Client: My target is a Streptomyces protein of peptidase inhibitor family I36: MTRTPIRRRVAAVATTALLALGTGALSASPASAAPAGCPSGAACIYGGPDGSGGVTNQYWSRGVHKLYNQVGVHTVFNNQTDDWKFQLCRGSNGEDCDWTFYEGAWTDLDLTPFNSVIVSP

The starting design is a 69-residue minibinder: QKYALRYLKFLNEVVPKNAPRERRKAIIAQLNARFGGGPKKPLDKEETLAIVKEIDPKLLEAAKKFFAQ

Structure prediction before any mutation:
């Protein structure tokens, strides 16, 4: 006489879990967290893509900042506050800057063509 | 490379510039979460519009305009 309510609960949970896990897995989109390591208030360039290689460049002050030896794909993340912008420029003195990261934006991109950045409110 | 640059342009055109700062940050965070901070493939119009609708349907008009250019 070993009828227990636990068997019914386990079976029901197993069946529901199988359906829920299947639908949950199908409905769960991959989510990408913002890259770690860039302090709040800074704009950052990482050593590699996907937030890899650590933060190699941090920018805190307004103005034009030259880039040196930024070859290949790097994560760029504008973690500044107060709606400050971070722009990538092809010229070495803040020229040709049609690539703007507004606050909170990040992406991986090939930095080889870029030779300066602009930090501005 | 061109996929990331087009994604950055998409962000800059879809996020409403005159909305409160916290709403703009939230929209950017949600888009980055879905596109991984830059798509590994070209932005697909139908897939992208479905994602935008899921995040905030008010952005659909701007997103459609982006793909119309």
């Amino acid at each position: 006489m070993t009828r227990t309510p636990i068997r019914r609960r386990v079976a029901a949970v197993a069946t529901t879990a199988l359906l829920a896990l299947g639908t949950g897995a199908l409905s769960a989109s991959p989510a990408s967290a913002a890259p770690a390591g860039c302090p709040s208030g800074a704009a950052c360039i990482y050593g590699g893509p996907d937030g890899s290689g650590g933060v190699t460049n941090q920018y805190w002050s307004r103005g034009v900042h030259k880039l040196y030896n930024q070859v290949g794909v790097h994560t760029v993340f504008n973690n500044q506050t107060d709606d400050w912008k971070f722009q990538l420029c092809r010229g070495s003195n803040g020229e040709d800057c049609d690539w703007t990261f507004y606050e909170g934006a990040w992406t991986d991109l090939d930095l080889t063509p870029f030779n300066s950045v602009i930090v501005s409110p | 490379q061109k996929y990331a640059l087009r994604y950055l342009k998409f962000l800059n055109e879809v996020v409403p510039k005159n909305a409160p700062r916290e709403r703009r940050k939230a929209i950017i965070a949600q888009l980055n979460a879905r596109f991984g901070g830059g798509p590994k493939k070209p932005l697909d119009k139908e897939e992208t519009l479905a994602i935008v609708k899921e995040i905030d349907p008010k952005l659909l008009e701007a997103a459609k305009k982006f793909f119309a250019q």

How does it sit?

Consultant: The structures and outcomes here are all computed predictions, judged at the interface, rather than measurements. Two binder helices lie against the target's strands and loops. On helix 1, L5 and L8 rest on target W99, L8 also meets T100 and F101, and N12 hydrogen-bonds to the T100 backbone. On helix 2, R21 and K25 form salt bridges with target E103, R24 pairs with D83, and N32 bonds to the G104 backbone. In the following loop, binder K40 pairs with target D50 and D108. This design is our first baseline.

Client: What does the mutant Q1W+L8T+R34D do?

Consultant: Predicted binding is much weaker, and no reliable pose emerges. In the baseline, Q1 touches target D110, R34 only grazes P30, and L8 covers W99, T100 and F101. A short, polar threonine probably covers those aromatic rings poorly, though any of the changes could contribute.

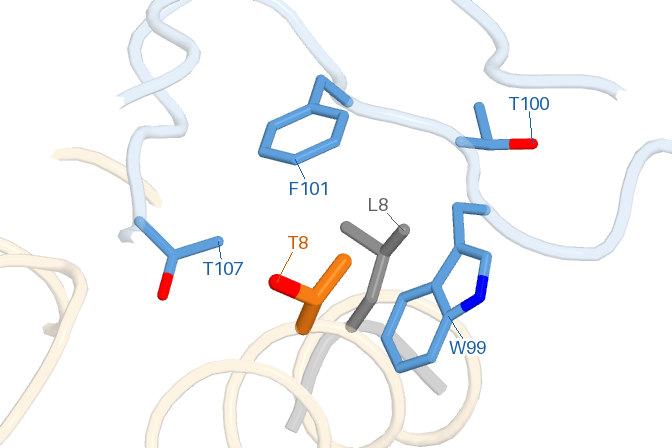
L8T beside target W99, T100, F101 and T107, with the old side chain gray, the new one orange and target residues blue. Throughout, dashed lines are the polar contacts of just the one model drawn; the text counts only contacts that most of the models share.

Client: And A4N+L8Y?

Consultant: It is far inferior by the score, again without a trustworthy placement. Asparagine puts a polar amide where A4 meets the target's hydrophobic L109, and tyrosine may be too bulky for the space L8 fills.

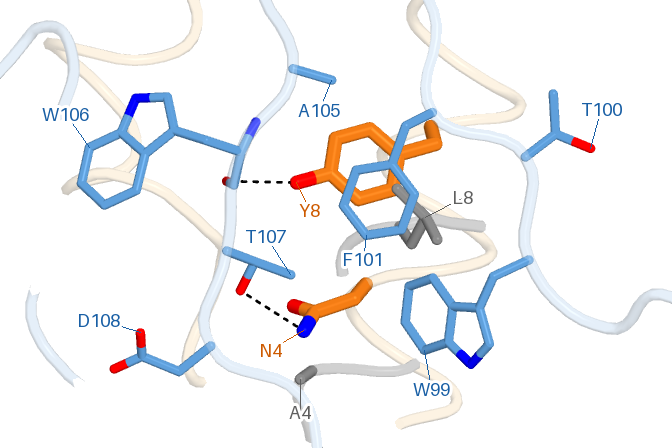
L8Y and A4N with target W99 to F101 and A105 to D108.

Client: What about N32S+R34L?

Consultant: It comes out about level in the prediction. S32 still touches target W106 but loses the hydrogen bond to G104, and L34 merely brushes A31. Binder Y7 gains contact with T107. The lost bond seems either dispensable or compensated, and the baseline stays.

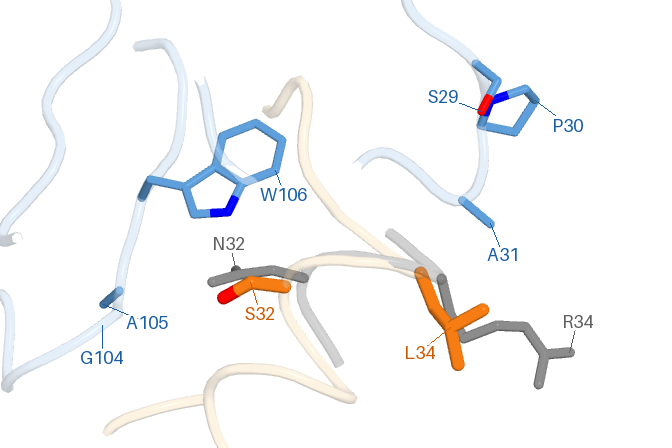
N32S and R34L with target S29 to A31 and G104 to W106.

Client: How does N32Q+D44S fare?

Consultant: Predicted affinity increases, so this becomes the baseline. Glutamine, one carbon longer, bonds to the backbone of target W106 instead of G104 and still lies against W106, although binder I28 loses contact with A105. Loop position 44 has no lasting contact either way. The extra reach is a plausible explanation, but the changes aren't separated.

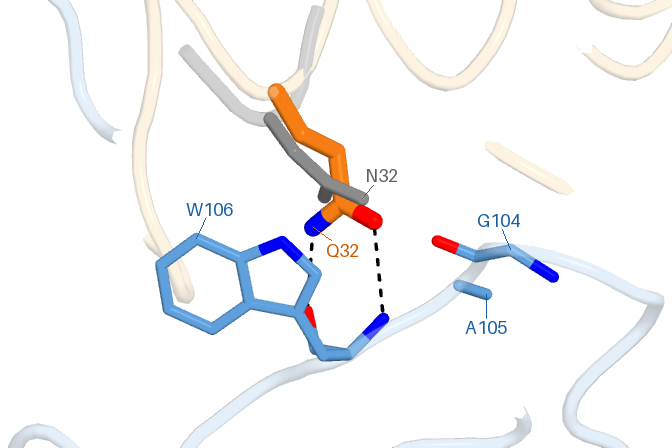
N32Q beside target G104, A105 and W106.

Client: What happens with R21Y+R24K+A33G?

Consultant: It is expected to be a much weaker binder, with no dependable pose. Tyrosine cannot replace the salt bridge from R21 to target E103, and lysine keeps the charge R24 offers D83 but has less reach. A33 bonds to target S32 backbone to backbone, which glycine could do too, though it may loosen the helix.

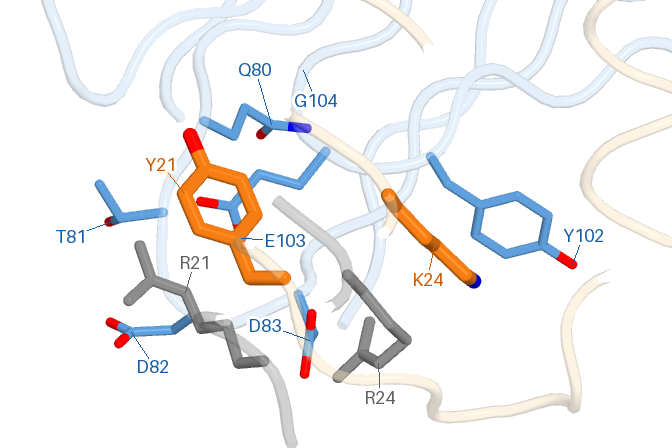
R21Y and R24K laid onto the baseline pose, near target Q80 to D83 and Y102 to G104.

Client: And N12D+R21Y+G37V?

Consultant: This falls far behind in the prediction and finds no convincing position. The R21 charge goes again. Aspartate lacks the hydrogen-bond donor of N12, which bonds to the target's T100 backbone. G37 uses its backbone to bond with T107 and D108, and a branched valine may not suit that loop shape.

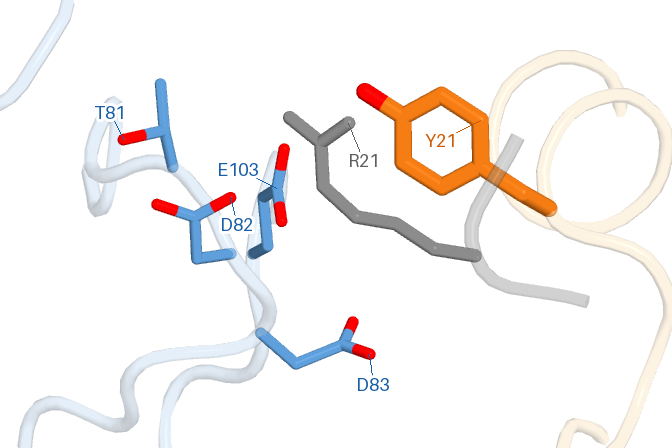
R21Y laid onto the baseline pose, near target T81, D82, D83 and E103.

Client: What does P16A+P39S+A50K give?

Consultant: It is superior by the score, and all three changes carry forward. None of these positions has a persistent contact beforehand. Now A16 rests on target Y102, and S39 hydrogen-bonds to D108, while K50 stays off the interface. Helix 1 also trades contacts: A4 moves from L109 to T107, L5 gains L109, L8 swaps T100 for T107, and N12 leaves Y102. Removing proline may let that helix settle, and serine's hydroxyl suits an aspartate partner.

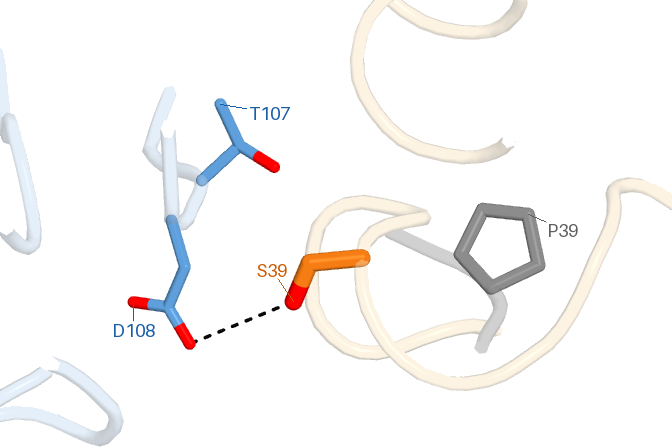
P39S beside target T107 and D108.

Client: What about A4S+P20S+L59A?

Consultant: Predicted binding is stronger, making this the baseline. S4 keeps alanine's contact with target T107 and adds hydrogen bonds to T107 and the D108 backbone. Positions 20 and 59 stay clear of the target. Elsewhere, binder R21 gains a salt bridge with D83, R24 nears the like-charged K85, Q1 lets go of D110 and L5 leaves L109. The small hydroxyl at 4 is the most visible explanation, though it isn't tested alone.

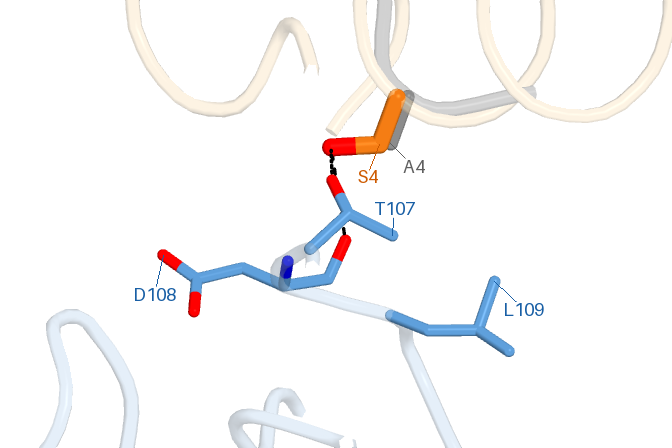
A4S beside target T107, D108 and L109.

Client: How does L11Q+S39H do?

Consultant: Predicted affinity decreases, and the binder shifts. Position 11 only skims the target either way. In this baseline S39 bonds to target T107 and touches D108, but the larger histidine holds neither. Binder G37 gains a backbone bond with W106, while S4 loses its D108 bond and L8 leaves T107 and L109. The loop seems to suit a small side chain here.

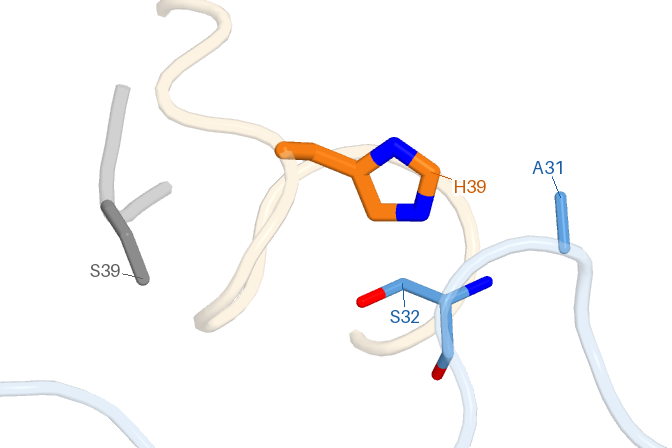
S39H near target A31 and S32, with the baseline binder laid onto the new pose.

Client: And R24S+K25M+S39E?

Consultant: It comes out far behind in the prediction, in a different pose. The salt bridges from R24 to target D83 and from K25 to E103 disappear. S24 and E39 make no lasting contact, and M25 lies against D83 and Y102. Removing two positive charges and adding a negative one probably suits this acidic surface badly.

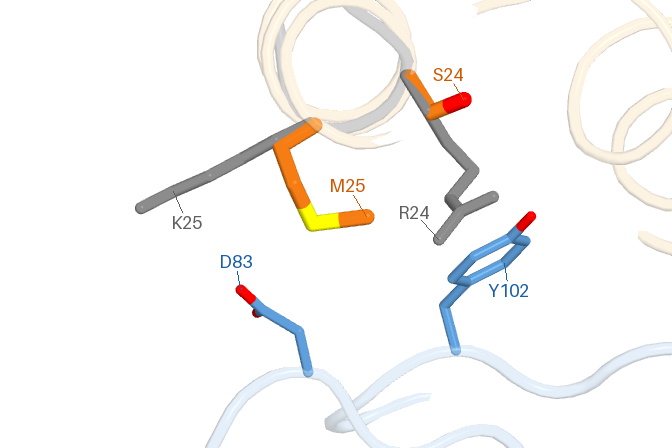
K25M and R24S near target D83 and Y102, with the baseline binder laid onto the new pose.

Client: What happens with L8I+G36E?

Consultant: Predicted binding is far weaker, and the binder docks differently. I8 keeps target W99 and F101 but loses leucine's contacts with T107 and L109. E36 loses glycine's light touch on S32 and W106. Isoleucine branches closer to the backbone and may fit less well, or the loop may need its glycine.

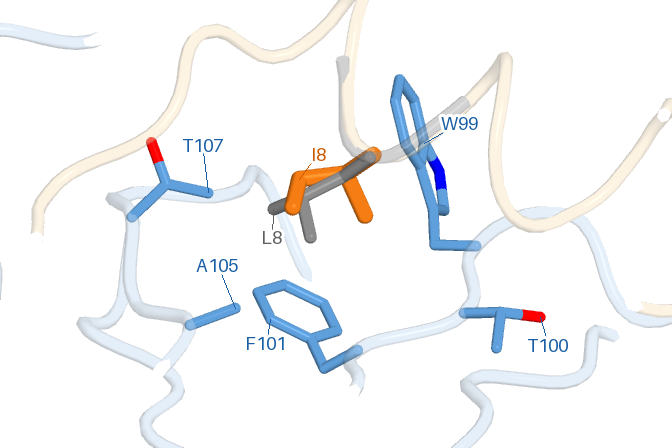
L8I with target W99 to F101, A105 and T107, the baseline binder laid onto the new pose.

Client: What about Y3N+K40G+A68S?

Consultant: Predicted affinity is essentially unchanged, so the baseline stays. Positions 3 and 68 have no regular target contact. G40 gives up the salt bridge with target D50, which suggests that this pairing adds little.

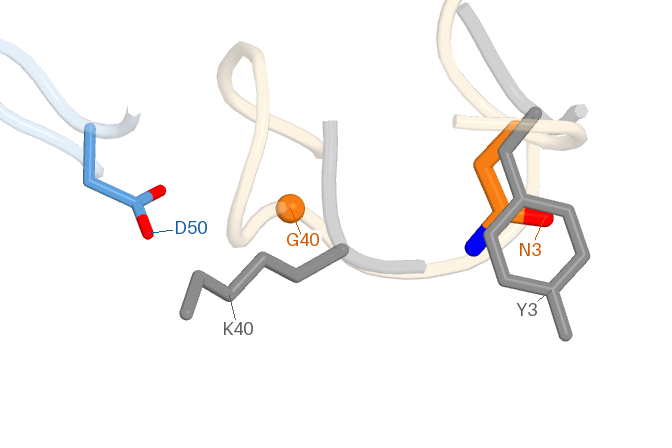
K40G and Y3N, with target D50.

Client: How does K9Y+Q32E fare?

Consultant: It is greatly inferior by the score and adopts another pose. Y9 touches target W99, as K9 does. E32, however, loses glutamine's contacts with A105 and W106, including the backbone bond. Glutamate is similar in size but charged and unable to donate that kind of bond, which may be the trouble.

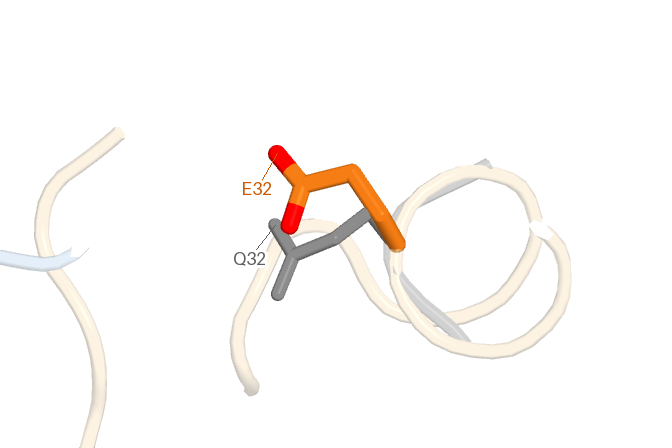
Q32E with the baseline binder laid onto the new pose, where no target residue is close enough to draw.

Client: And L5F+L8V?

Consultant: Predicted affinity drops sharply. F5 still meets target W99, while V8 keeps W99, F101 and T107 but no longer reaches L109. Binder K9 loses W99, Q32 loses A105, and R24 moves away from K85. Valine may underfill the site, or phenylalanine may crowd it, but these modest contact changes don't fully explain so large a drop.

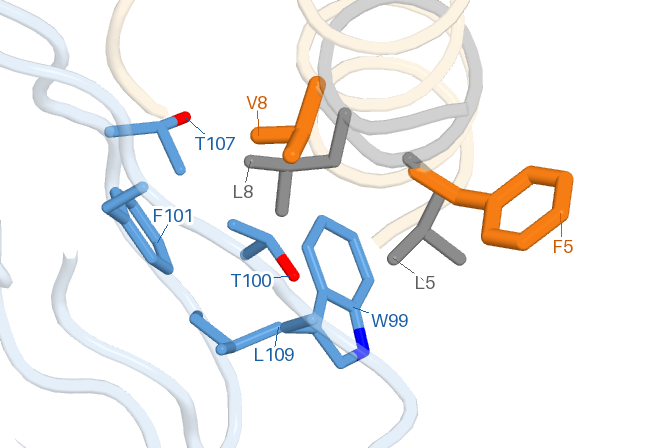
L8V and L5F with target W99 to F101, T107 and L109.

Client: What does L5K+K25R+K40E do?

Consultant: It is expected to be a far weaker binder, with a shifted pose. K5 still touches target W99, but brings charge to a hydrophobic contact. R25 keeps the E103 salt bridge, adds hydrogen bonds to N79 and the Q80 backbone, and touches G104. E40 loses D50. Since the mutant with G40 tolerates that loss, charge repulsion, the lysine at 5 or the shift are likelier causes. Extra hydrogen bonds don't guarantee a better design.

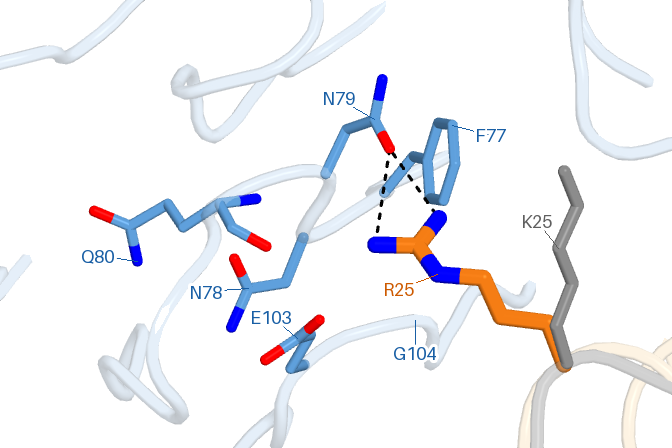
K25R with target F77 to Q80, E103 and G104, the baseline binder laid onto the new pose.

Client: What about K25R+Q32M+A33M?

Consultant: The prediction puts it far behind, with no credible pose. Arginine preserves the charge facing target E103, but methionine cannot reproduce the hydrogen bond from Q32 to W106. At 33, a long side chain may obstruct the close backbone approach to target S32.

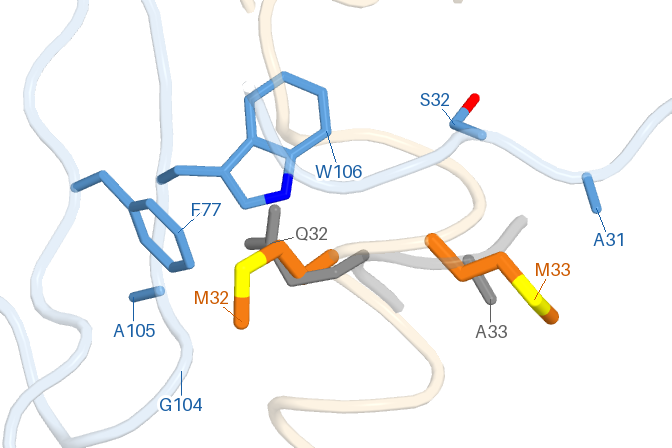
Q32M and A33M laid onto the baseline pose, near target A31, S32, F77 and G104 to W106.

Client: And L8V+R21V+R24Y?

Consultant: Predicted binding is much weaker, and the placement is uncertain. This shortens the leucine lying among target W99, F101, T107 and L109, and removes both arginines that pair with D83. Both helices probably lose their grip.

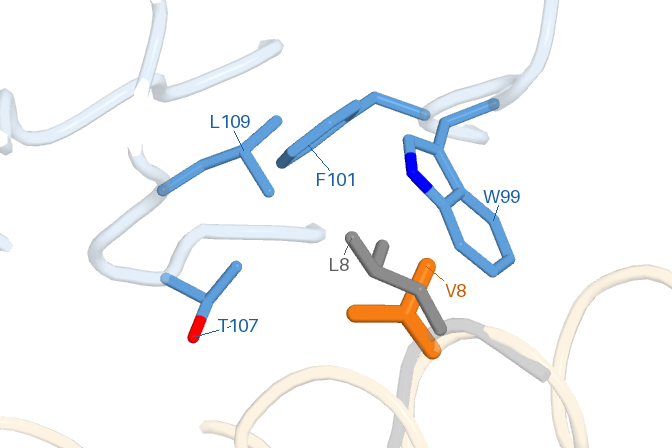
L8V laid onto the baseline pose, near target W99, F101, T107 and L109.

Client: How does S4M+A33F+K40P do?

Consultant: It is far inferior by the score, and no pose is well supported. Methionine lacks the hydroxyl S4 uses to bond with target T107 and D108. Phenylalanine may crowd the approach to target S32, and proline at 40 could distort the loop as well as dropping the D50 pairing.

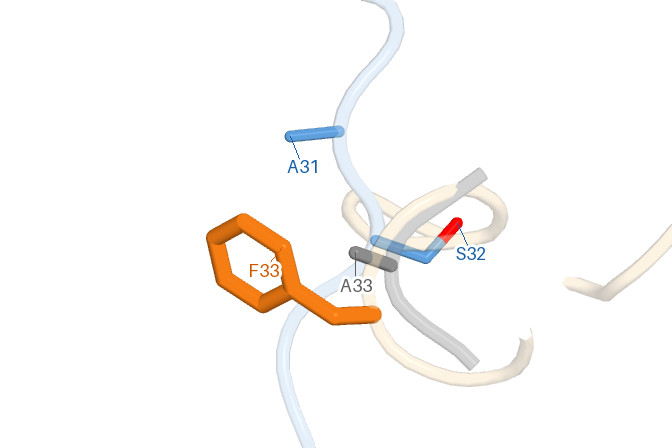
A33F laid onto the baseline pose, near target A31 and S32.

Client: Which design is best overall?

Consultant: The one carrying A4S+P16A+P20S+N32Q+P39S+D44S+A50K+L59A. It is far ahead of the start in the prediction, with a confidently modelled interface. Its sequence is: QKYSLRYLKFLNEVVAKNASRERRKAIIAQLQARFGGGSKKPLSKEETLKIVKEIDPKALEAAKKFFAQ

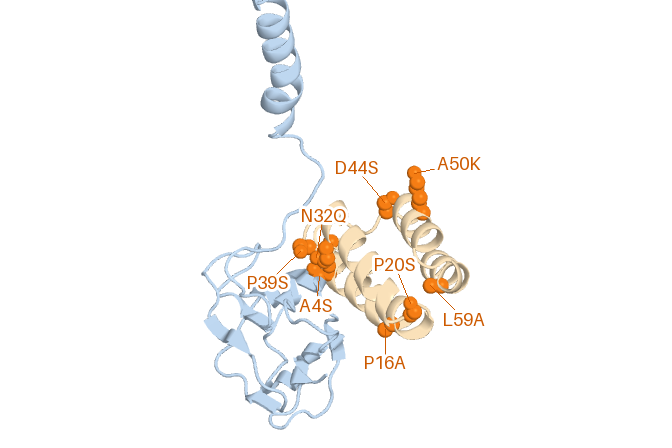
The final complex, with the target pale blue, the binder pale orange and side chains that differ from the start as orange spheres.

Client: So what does this target want from a binder?

Consultant: The predictions favor a hydrophobic anchor, well-placed hydrogen bonds and positive charge, though every mutant combines changes, so single-position preferences are inferences. Leucine at binder position 8 fits among target W99, F101, T107 and L109, with L5 alongside on W99. Every mutant replacing L8, whether with threonine, tyrosine, isoleucine or valine, falls far behind.

Around that anchor, they favor serines at binder positions 4 and 39 for target T107 and D108, neutral amides at 12 and 32 for the T100 and W106 backbones, and alanine at 16 against Y102. Binder R21, R24 and K25 supply the positive charge for target D83 and E103, whereas K40 appears dispensable.

They argue against stripping those helix 2 charges, adding bulk at 4, 33 or 39, replacing the loop glycines at 36 and 37, or introducing acidic side chains at 12, 32, 39 or 40.